The binder covers a surface of the iron donor protein CyaY from Alphaproteobacteria that is made mostly of β-strands, with a short helical stretch and loops at its edges. It is a 71-residue minibinder that lays its first helix across these strands, with its second helix alongside. All structures and changes in binding described here are predictions from a computer model, and none has been measured.

Target sequence: MKDNLKNIAQKTLDDFFSLIEENYEEFDVDFEEEVLKFEKDDQIYILSFHEPTSQIWLSSPISGAHHFELKDKNNSKSWFSTRDLKLNLYDLILNEINK

Starting binder sequence: MSSRRSRRRDRDRRILRLILQMYEEGFEYYQELLEELENSGASEGEIAAVRRIIRAIEKWMRRYAEELAAV

Predicted structure:
């Protein structure tokens, strides 16, 4: 079960790496040592999987630190904030970088 | 302004500081959770699990702090 969550998180980070590299040319993107980083100007986003909590941890230059848990909703798995159940990882990042 | 190598070291320091801030937020979050569990009479197992998470966070904070000092 834990290995499955790590694999899902790694795929999520890989998908973000591809999304940013392919669609957001203004960002420099880097994925080393299981830490995904993408940067524009002085703004840097950092994502990593934190095994002890089984969460994706995010540092946003706009909104600060976030912790996301994998949730099963309507036969779909998505990463949601531990502090705000409506806040989806994908939506938060895309809404911030598309501005 | 800065040389390429100097700019890379500055970037590495910024990244490590941001990672440490992320872990500090996690540390505070789980310390608050531990306090709540202890005050509500949670099981010894629940309390031990949260203590293990806190220890793991402290370990990684030390490793990142050491890495930052070495940049």
């Amino acid at each position: 079960m834990k290995d499955n969550l790590k694999n899902i998180a790694q795929k999520t980070l890989d998908d973000f790496f591809s999304l940013i590299e392919e669609n957001y040319e203004e960002f420099d993107v880097d994925f080393e040592e299981e830490v995904l980083k993408f940067e524009k100007d002085d703004q840097i986003y950092i994502l990593s999987f934190h095994e002890p909590t089984s969460q994706i941890w995010l540092s946003s230059p706009i909104s600060g630190a976030h912790h996301f848990e994998l949730k099963d909703k309507n036969n779909s798995k998505s990463w949601f904030s531990t502090r705000d159940l409506k806040l989806n990882l994908y939506d938060l990042i895309l809404n911030e970088i598309n501005k | 302004m800065s040389s390429r190598r100097s700019r890379r070291r500055d970037r590495d320091r910024r990244i490590l500081r941001l990672i440490l801030q992320m872990y500090e937020e996690g540390f505070e979050y789980y310390q608050e959770l531990l306090e709540e569990l202890e005050n509500s009479g949670a099981s010894e197992g629940e309390i031990a699990a949260v203590r293990r998470i806190i220890r793991a966070i402290e370990k990684w904070m030390r490793r990142y702090a050491e890495e930052l000092a070495a940049v």

Each design makes one mutation in the parent, meaning the best binder so far, and is compared with it.

What does Y23R do in the binder's first helix? It is predicted to destabilize the complex greatly. In the parent, the tyrosine ring rests against the target's H50 and W57, whereas the mutant cannot be placed reliably on the target. A flexible, charged side chain is probably a poor substitute for a ring beside these aromatic residues.

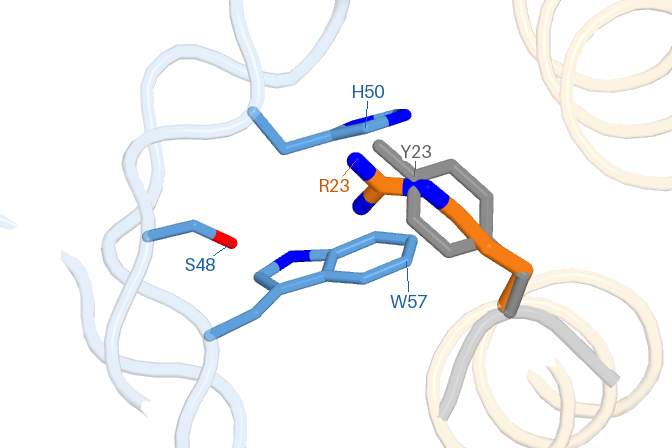
Y23R beside the target's S48, H50 and W57, with the old side chain in gray, the new one in orange and target residues in blue. In every panel, a dashed line is a polar contact in that particular model; the text goes by what most predictions agree on, which may be fewer bonds.

How does Y30F, further along the same helix, compare? Predicted binding is essentially unchanged. The tyrosine lies against the target's T53 and hydrogen-bonds to its Q55, and phenylalanine keeps only the T53 contact. Elsewhere, binder M22 gains the target's I46 while binder I53 loses T53. The hydrogen bond appears dispensable, but with no clear gain the parent stays.

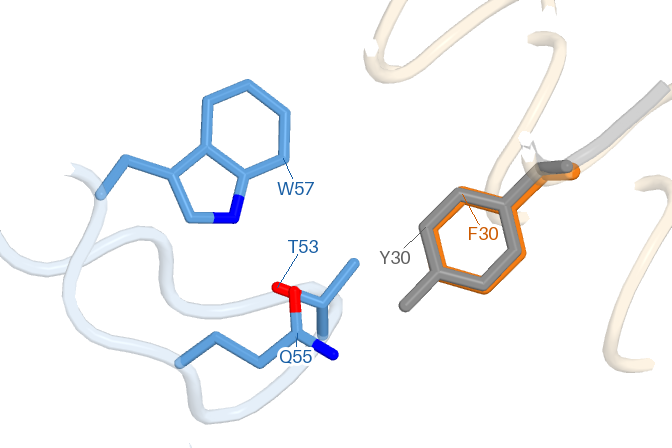
Y30F with the target's T53, Q55 and W57.

What happens with R11N, near the start of the first helix? The predicted effect is strongly negative. R11 forms a salt bridge with the target's E39, and with asparagine the binder's position becomes uncertain. Asparagine is short and neutral, so it likely lacks both the reach and the charge for this pairing.

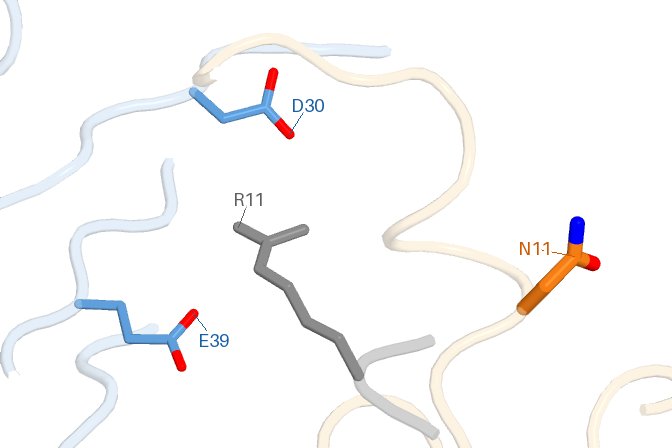
R11N, laid onto the parent's pose, with the target's D30 and E39.

And what of R11E? This mutation is computed to be highly unfavorable. The salt bridge is again lost, and no dependable binding mode emerges. Glutamate could repel the target's E39, but since neutral asparagine also fares badly, losing the arginine may be explanation enough.

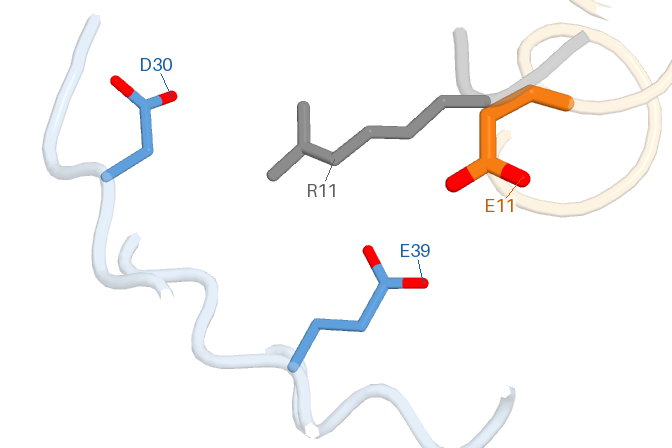
R11E with the target's D30 and E39.

Does L18I, in the middle of the first helix, make a difference? Predicted binding stays about the same, and the parent is kept. Leucine and isoleucine both sit against the target's I46. They are equal in size and similarly hydrophobic, and this spot seems indifferent to where the side chain branches.

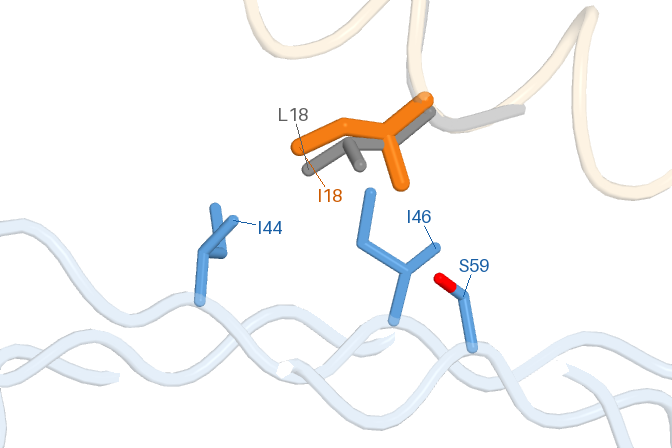
L18I with the target's I44, I46 and S59.

How does the binder respond to Y30V? Predicted binding is reduced. The tyrosine's contacts with the target's T53 and Q55 give way to a complex with no well-defined arrangement. Since phenylalanine manages without the hydroxyl, the likelier causes are valine's short reach and its branching next to the backbone, which helices accommodate poorly.

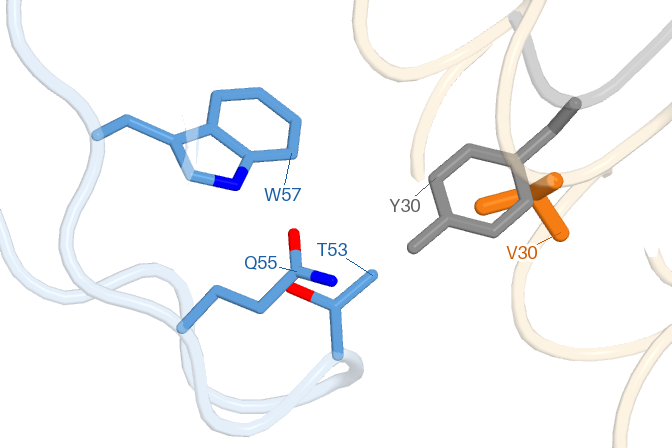
Y30V with the target's T53, Q55 and W57.

Where does Y30L lead? It is predicted to stabilize the complex greatly, and this design becomes the parent. Leucine only grazes the target's T53 and has no hydrogen bond to Q55. Binder M22 gains the target's I46, while binder I19, Y23 and I53 loosen their contacts with the target's I46, H50 and T53, respectively.

These contacts do not explain so large a gain. One reading is that leucine, less bulky than a ring but longer and better suited to a helix than valine, lets the binder settle more comfortably.

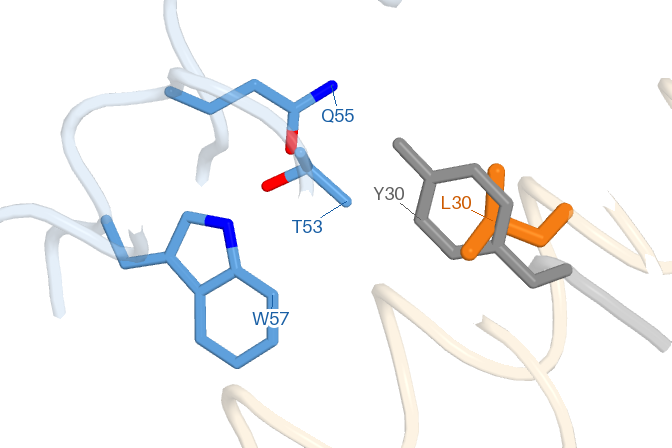
Y30L with the target's T53, Q55 and W57.

With L30 in place, what is the effect of E25M in the first helix? The predicted effect is large and negative. In this parent, E25 lies along the target's A65 and H67 and forms a salt bridge with its R83. The methionine variant has no trustworthy placement. Methionine could supply a similar nonpolar stem, which suggests that the negative charge is what is missed.

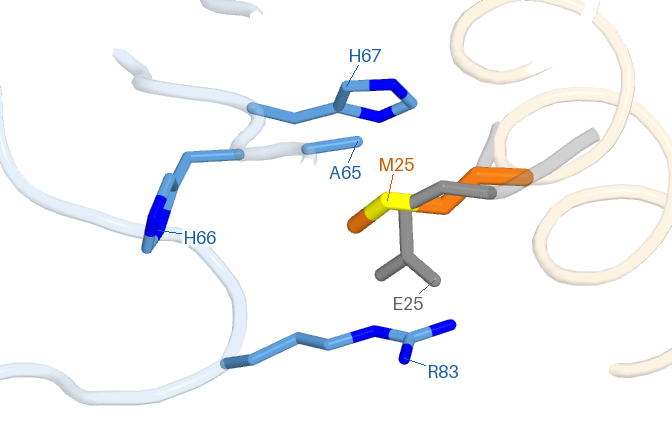
E25M with the target's A65, H66, H67 and R83.

What does I53F do in the second helix? Predicted binding is sharply reduced. The isoleucine meets the target's P52, but with phenylalanine the model cannot settle on how the proteins fit together. The larger, rigid ring may crowd this edge of the site or disturb the binder's own helix packing.

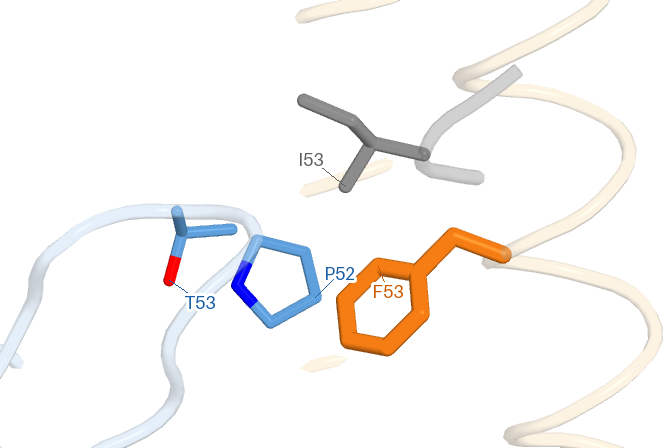
I53F with the target's P52 and T53.

How does M22R fare, back on the first helix? It is computed to be very unfavorable. M22 nestles among the target's I46, W57, L58 and S59, with a backbone hydrogen bond to H67. Arginine instead forms a salt bridge with the target's D42 and touches I44, and the binder shifts. Binder L18 loses the target's I44, and binder E25 loses A65 and H67. The largely nonpolar patch apparently cannot house a charge, and a new salt bridge does not make up for leaving it.

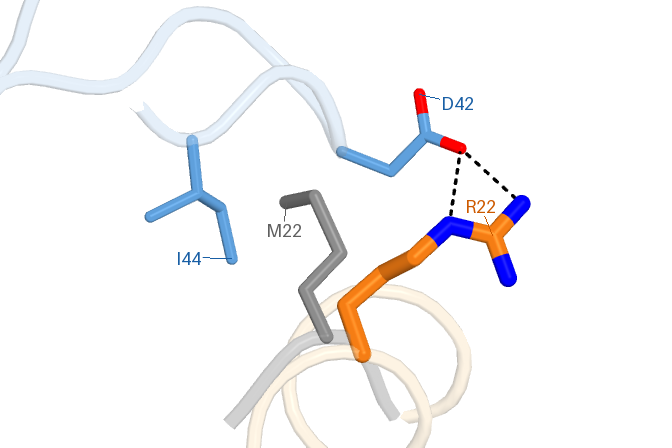
M22R with the target's D42 and I44, the old binder laid onto the new pose.

What comes of W60E in the second helix? The predicted effect is positive, so E60 joins L30 in the parent. The tryptophan has no consistent contact with the target, whereas glutamate hydrogen-bonds to its H50. Binder I15, M22 and Y23 also gain contacts with the target's I44, A65 and H50, respectively, although binder L18 loses I44. A carboxylate is a good acceptor for a histidine NH, and this link may help seat the whole binder.

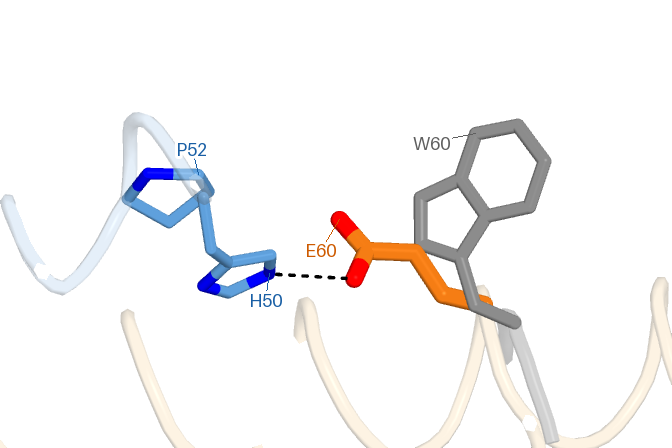
W60E with the target's H50 and P52.

How does Q21W, in the first helix, affect the new parent? The mutation is predicted to destabilize the complex severely. Glutamine only brushes the target's A65. Tryptophan leans on the target's G64, but binder E25 loses its contact with H67. The bulky ring may gain its own contact at the expense of its neighbor's fit.

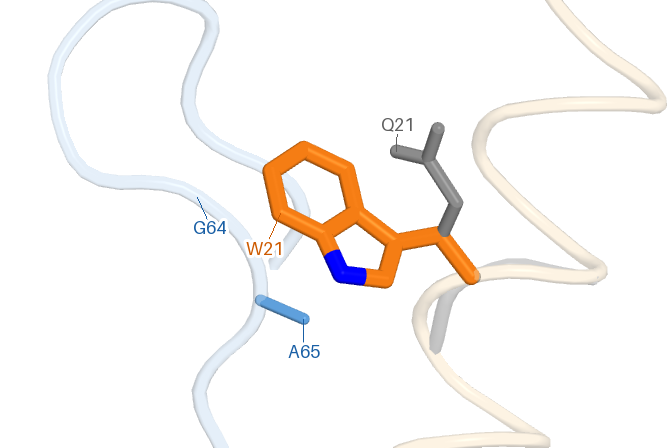
Q21W with the target's G64 and A65.

What about I19A, two residues away? Predicted binding is greatly reduced. By now I19 has only a glancing contact with the target's I46, and alanine has no steady contact at all. So small a loss hardly accounts for the result. The isoleucine may also support neighboring side chains or the binder's fold.

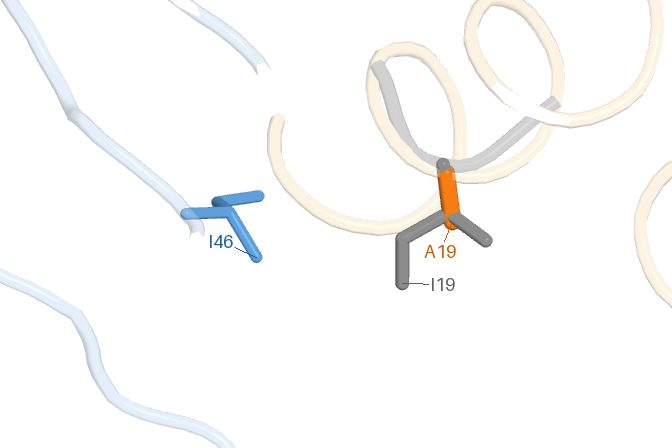
I19A with the target's I46.

What follows from E60Q? It is computed to be unfavorable. Glutamine has nearly the shape of glutamate, yet it does not keep the hydrogen bond to the target's H50, and binder M22 loses the target's A65. Together with the tryptophan result, this suggests that the charged carboxylate matters, and that simply being smaller or polar is not enough.

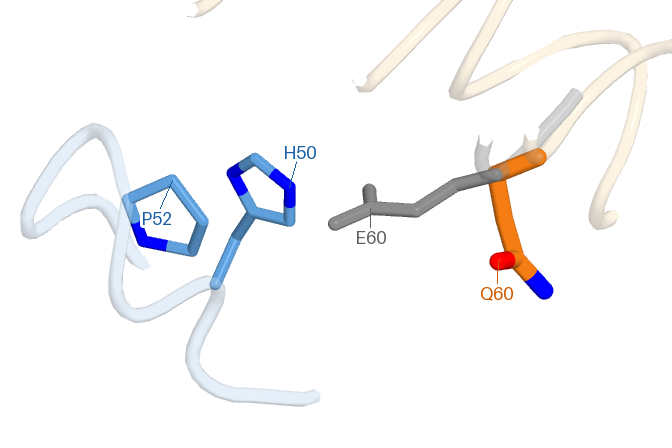
E60Q with the target's H50 and P52.

How does E32Y, late in the first helix, turn out? Its predicted effect is strongly negative. E32 forms a salt bridge with the target's R83, while tyrosine finds no lasting partner. Binder Y29 also loses R83, and binder E25 loses the target's H67, though it gains a hydrogen bond to R83 involving the backbone. The acid probably helps organize the contacts around this arginine.

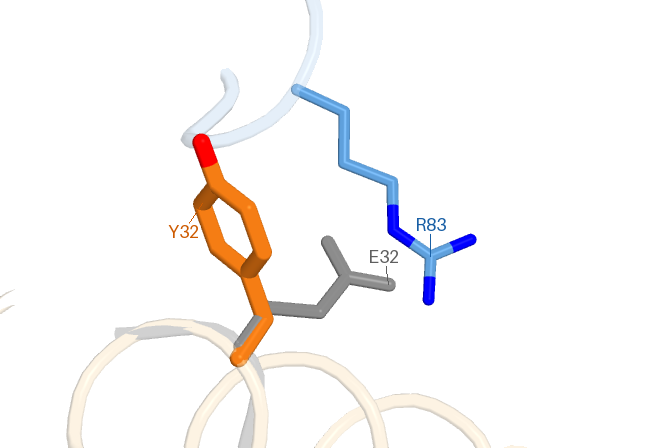
E32Y with the target's R83.

What does the model make of Q21F? It is computed to be highly unfavorable. Phenylalanine presses on the target's A65 more fully than glutamine does, but binder M22 loses A65, E25 loses the target's H67, and E32 loses its salt bridge with the target's R83. E25 again gains a backbone hydrogen bond to R83. As with tryptophan, a ring here seems to displace more useful contacts than it adds.

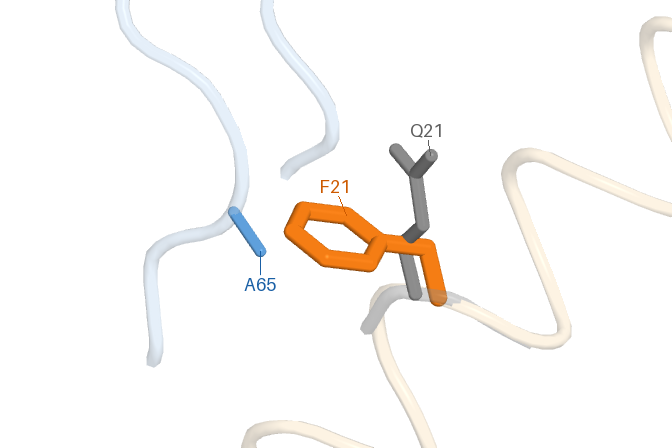
Q21F with the target's A65.

What is the outcome of M22F? Predicted binding is reduced by a wide margin. Methionine fits among the target's I46, W57, L58, S59 and A65, whereas the phenylalanine variant has no convincing docked position. Being hydrophobic is evidently not sufficient, and a rigid ring probably cannot adapt to this space as methionine does.

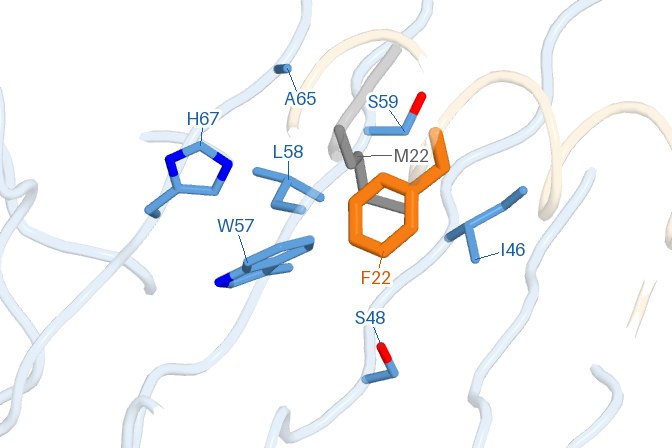
M22F with the target's I46, S48, W57, L58, S59, A65 and H67.

How does Y23H change things? Predicted binding is improved, and H23 is carried forward. Tyrosine touches both H50 and W57 of the target, while histidine keeps only W57. Binder E60 now lies against H50 as well as hydrogen-bonding to it. The smaller ring may leave room for the glutamate while preserving an aromatic contact that arginine could not supply.

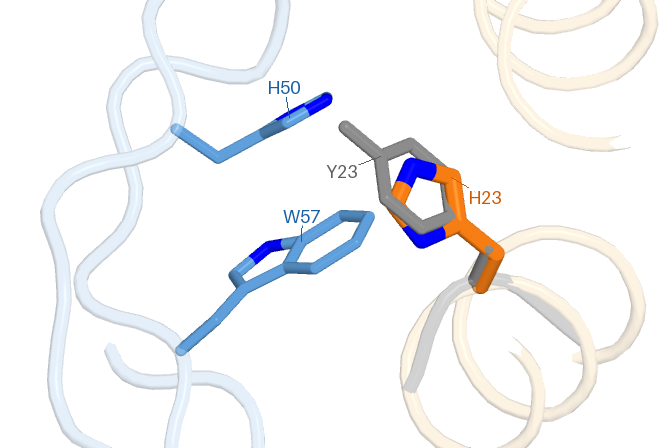
Y23H with the target's H50 and W57.

What does M22T do to this parent? Predicted binding is about unchanged, so methionine stays. Threonine keeps the target's W57 and A65 and the backbone hydrogen bond to H67, and now rests on H67 too, but gives up I46, L58 and S59. Binder G26 gains a backbone hydrogen bond to H67 and binder I53 meets the target's P52, while binder E25 loses H67 and its salt bridge with R83. Gains and losses appear to balance. Unlike arginine or phenylalanine, a small neutral residue seems to fit here.

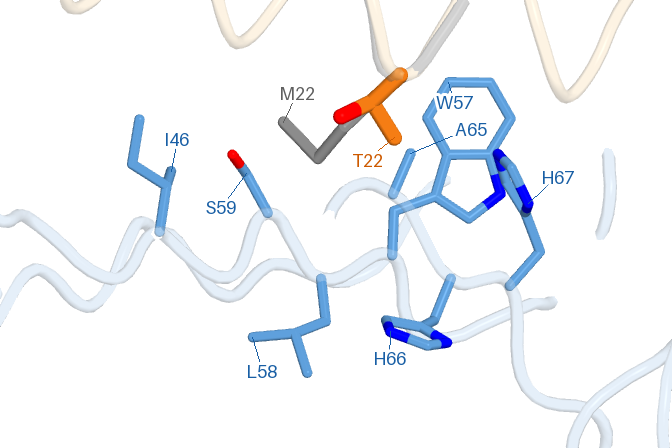
M22T with the target's I46, W57, L58, S59, A65, H66 and H67.

The best design overall is Y23H+Y30L+W60E. Its predicted binding is greatly improved over the starting binder, and its interface is modelled with confidence.

Final binder sequence: MSSRRSRRRDRDRRILRLILQMHEEGFEYLQELLEELENSGASEGEIAAVRRIIRAIEKEMRRYAEELAAV

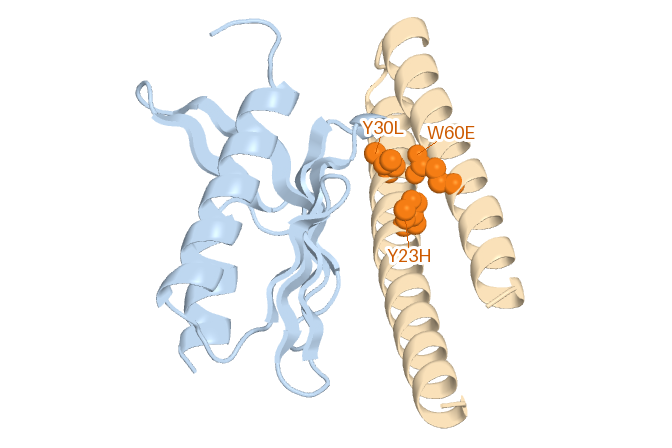
The final complex, with the target in pale blue, the binder in pale orange and the side chains changed by Y23H+Y30L+W60E as orange spheres.

What, then, does this target want from a binder? The predictions favor a mostly nonpolar center flanked by complementary charges. In the center, binder I15 and L18 cover the target's K37, I44 and I46, with isoleucine serving equally at 18. Binder position 22 suits flexible methionine or small threonine beside the target's W57 and A65. A compact ring, histidine, is preferred at binder position 23, which joins binder I57 against the target's W57. Leucine is favored at binder position 30 and isoleucine over alanine at 19, although neither makes much direct contact.

On the flanks, the predictions favor binder R11, accompanied by R14, opposite the target's E39. They favor glutamates at binder positions 25 and 32 around the target's R83, which binder Y29 also touches, and another at 60 for the target's H50. They argue against removing the charges at binder positions 11, 25, 32 and 60, and against arginine at 22 or 23, valine at 30, and large rings at 21, 22 or 53.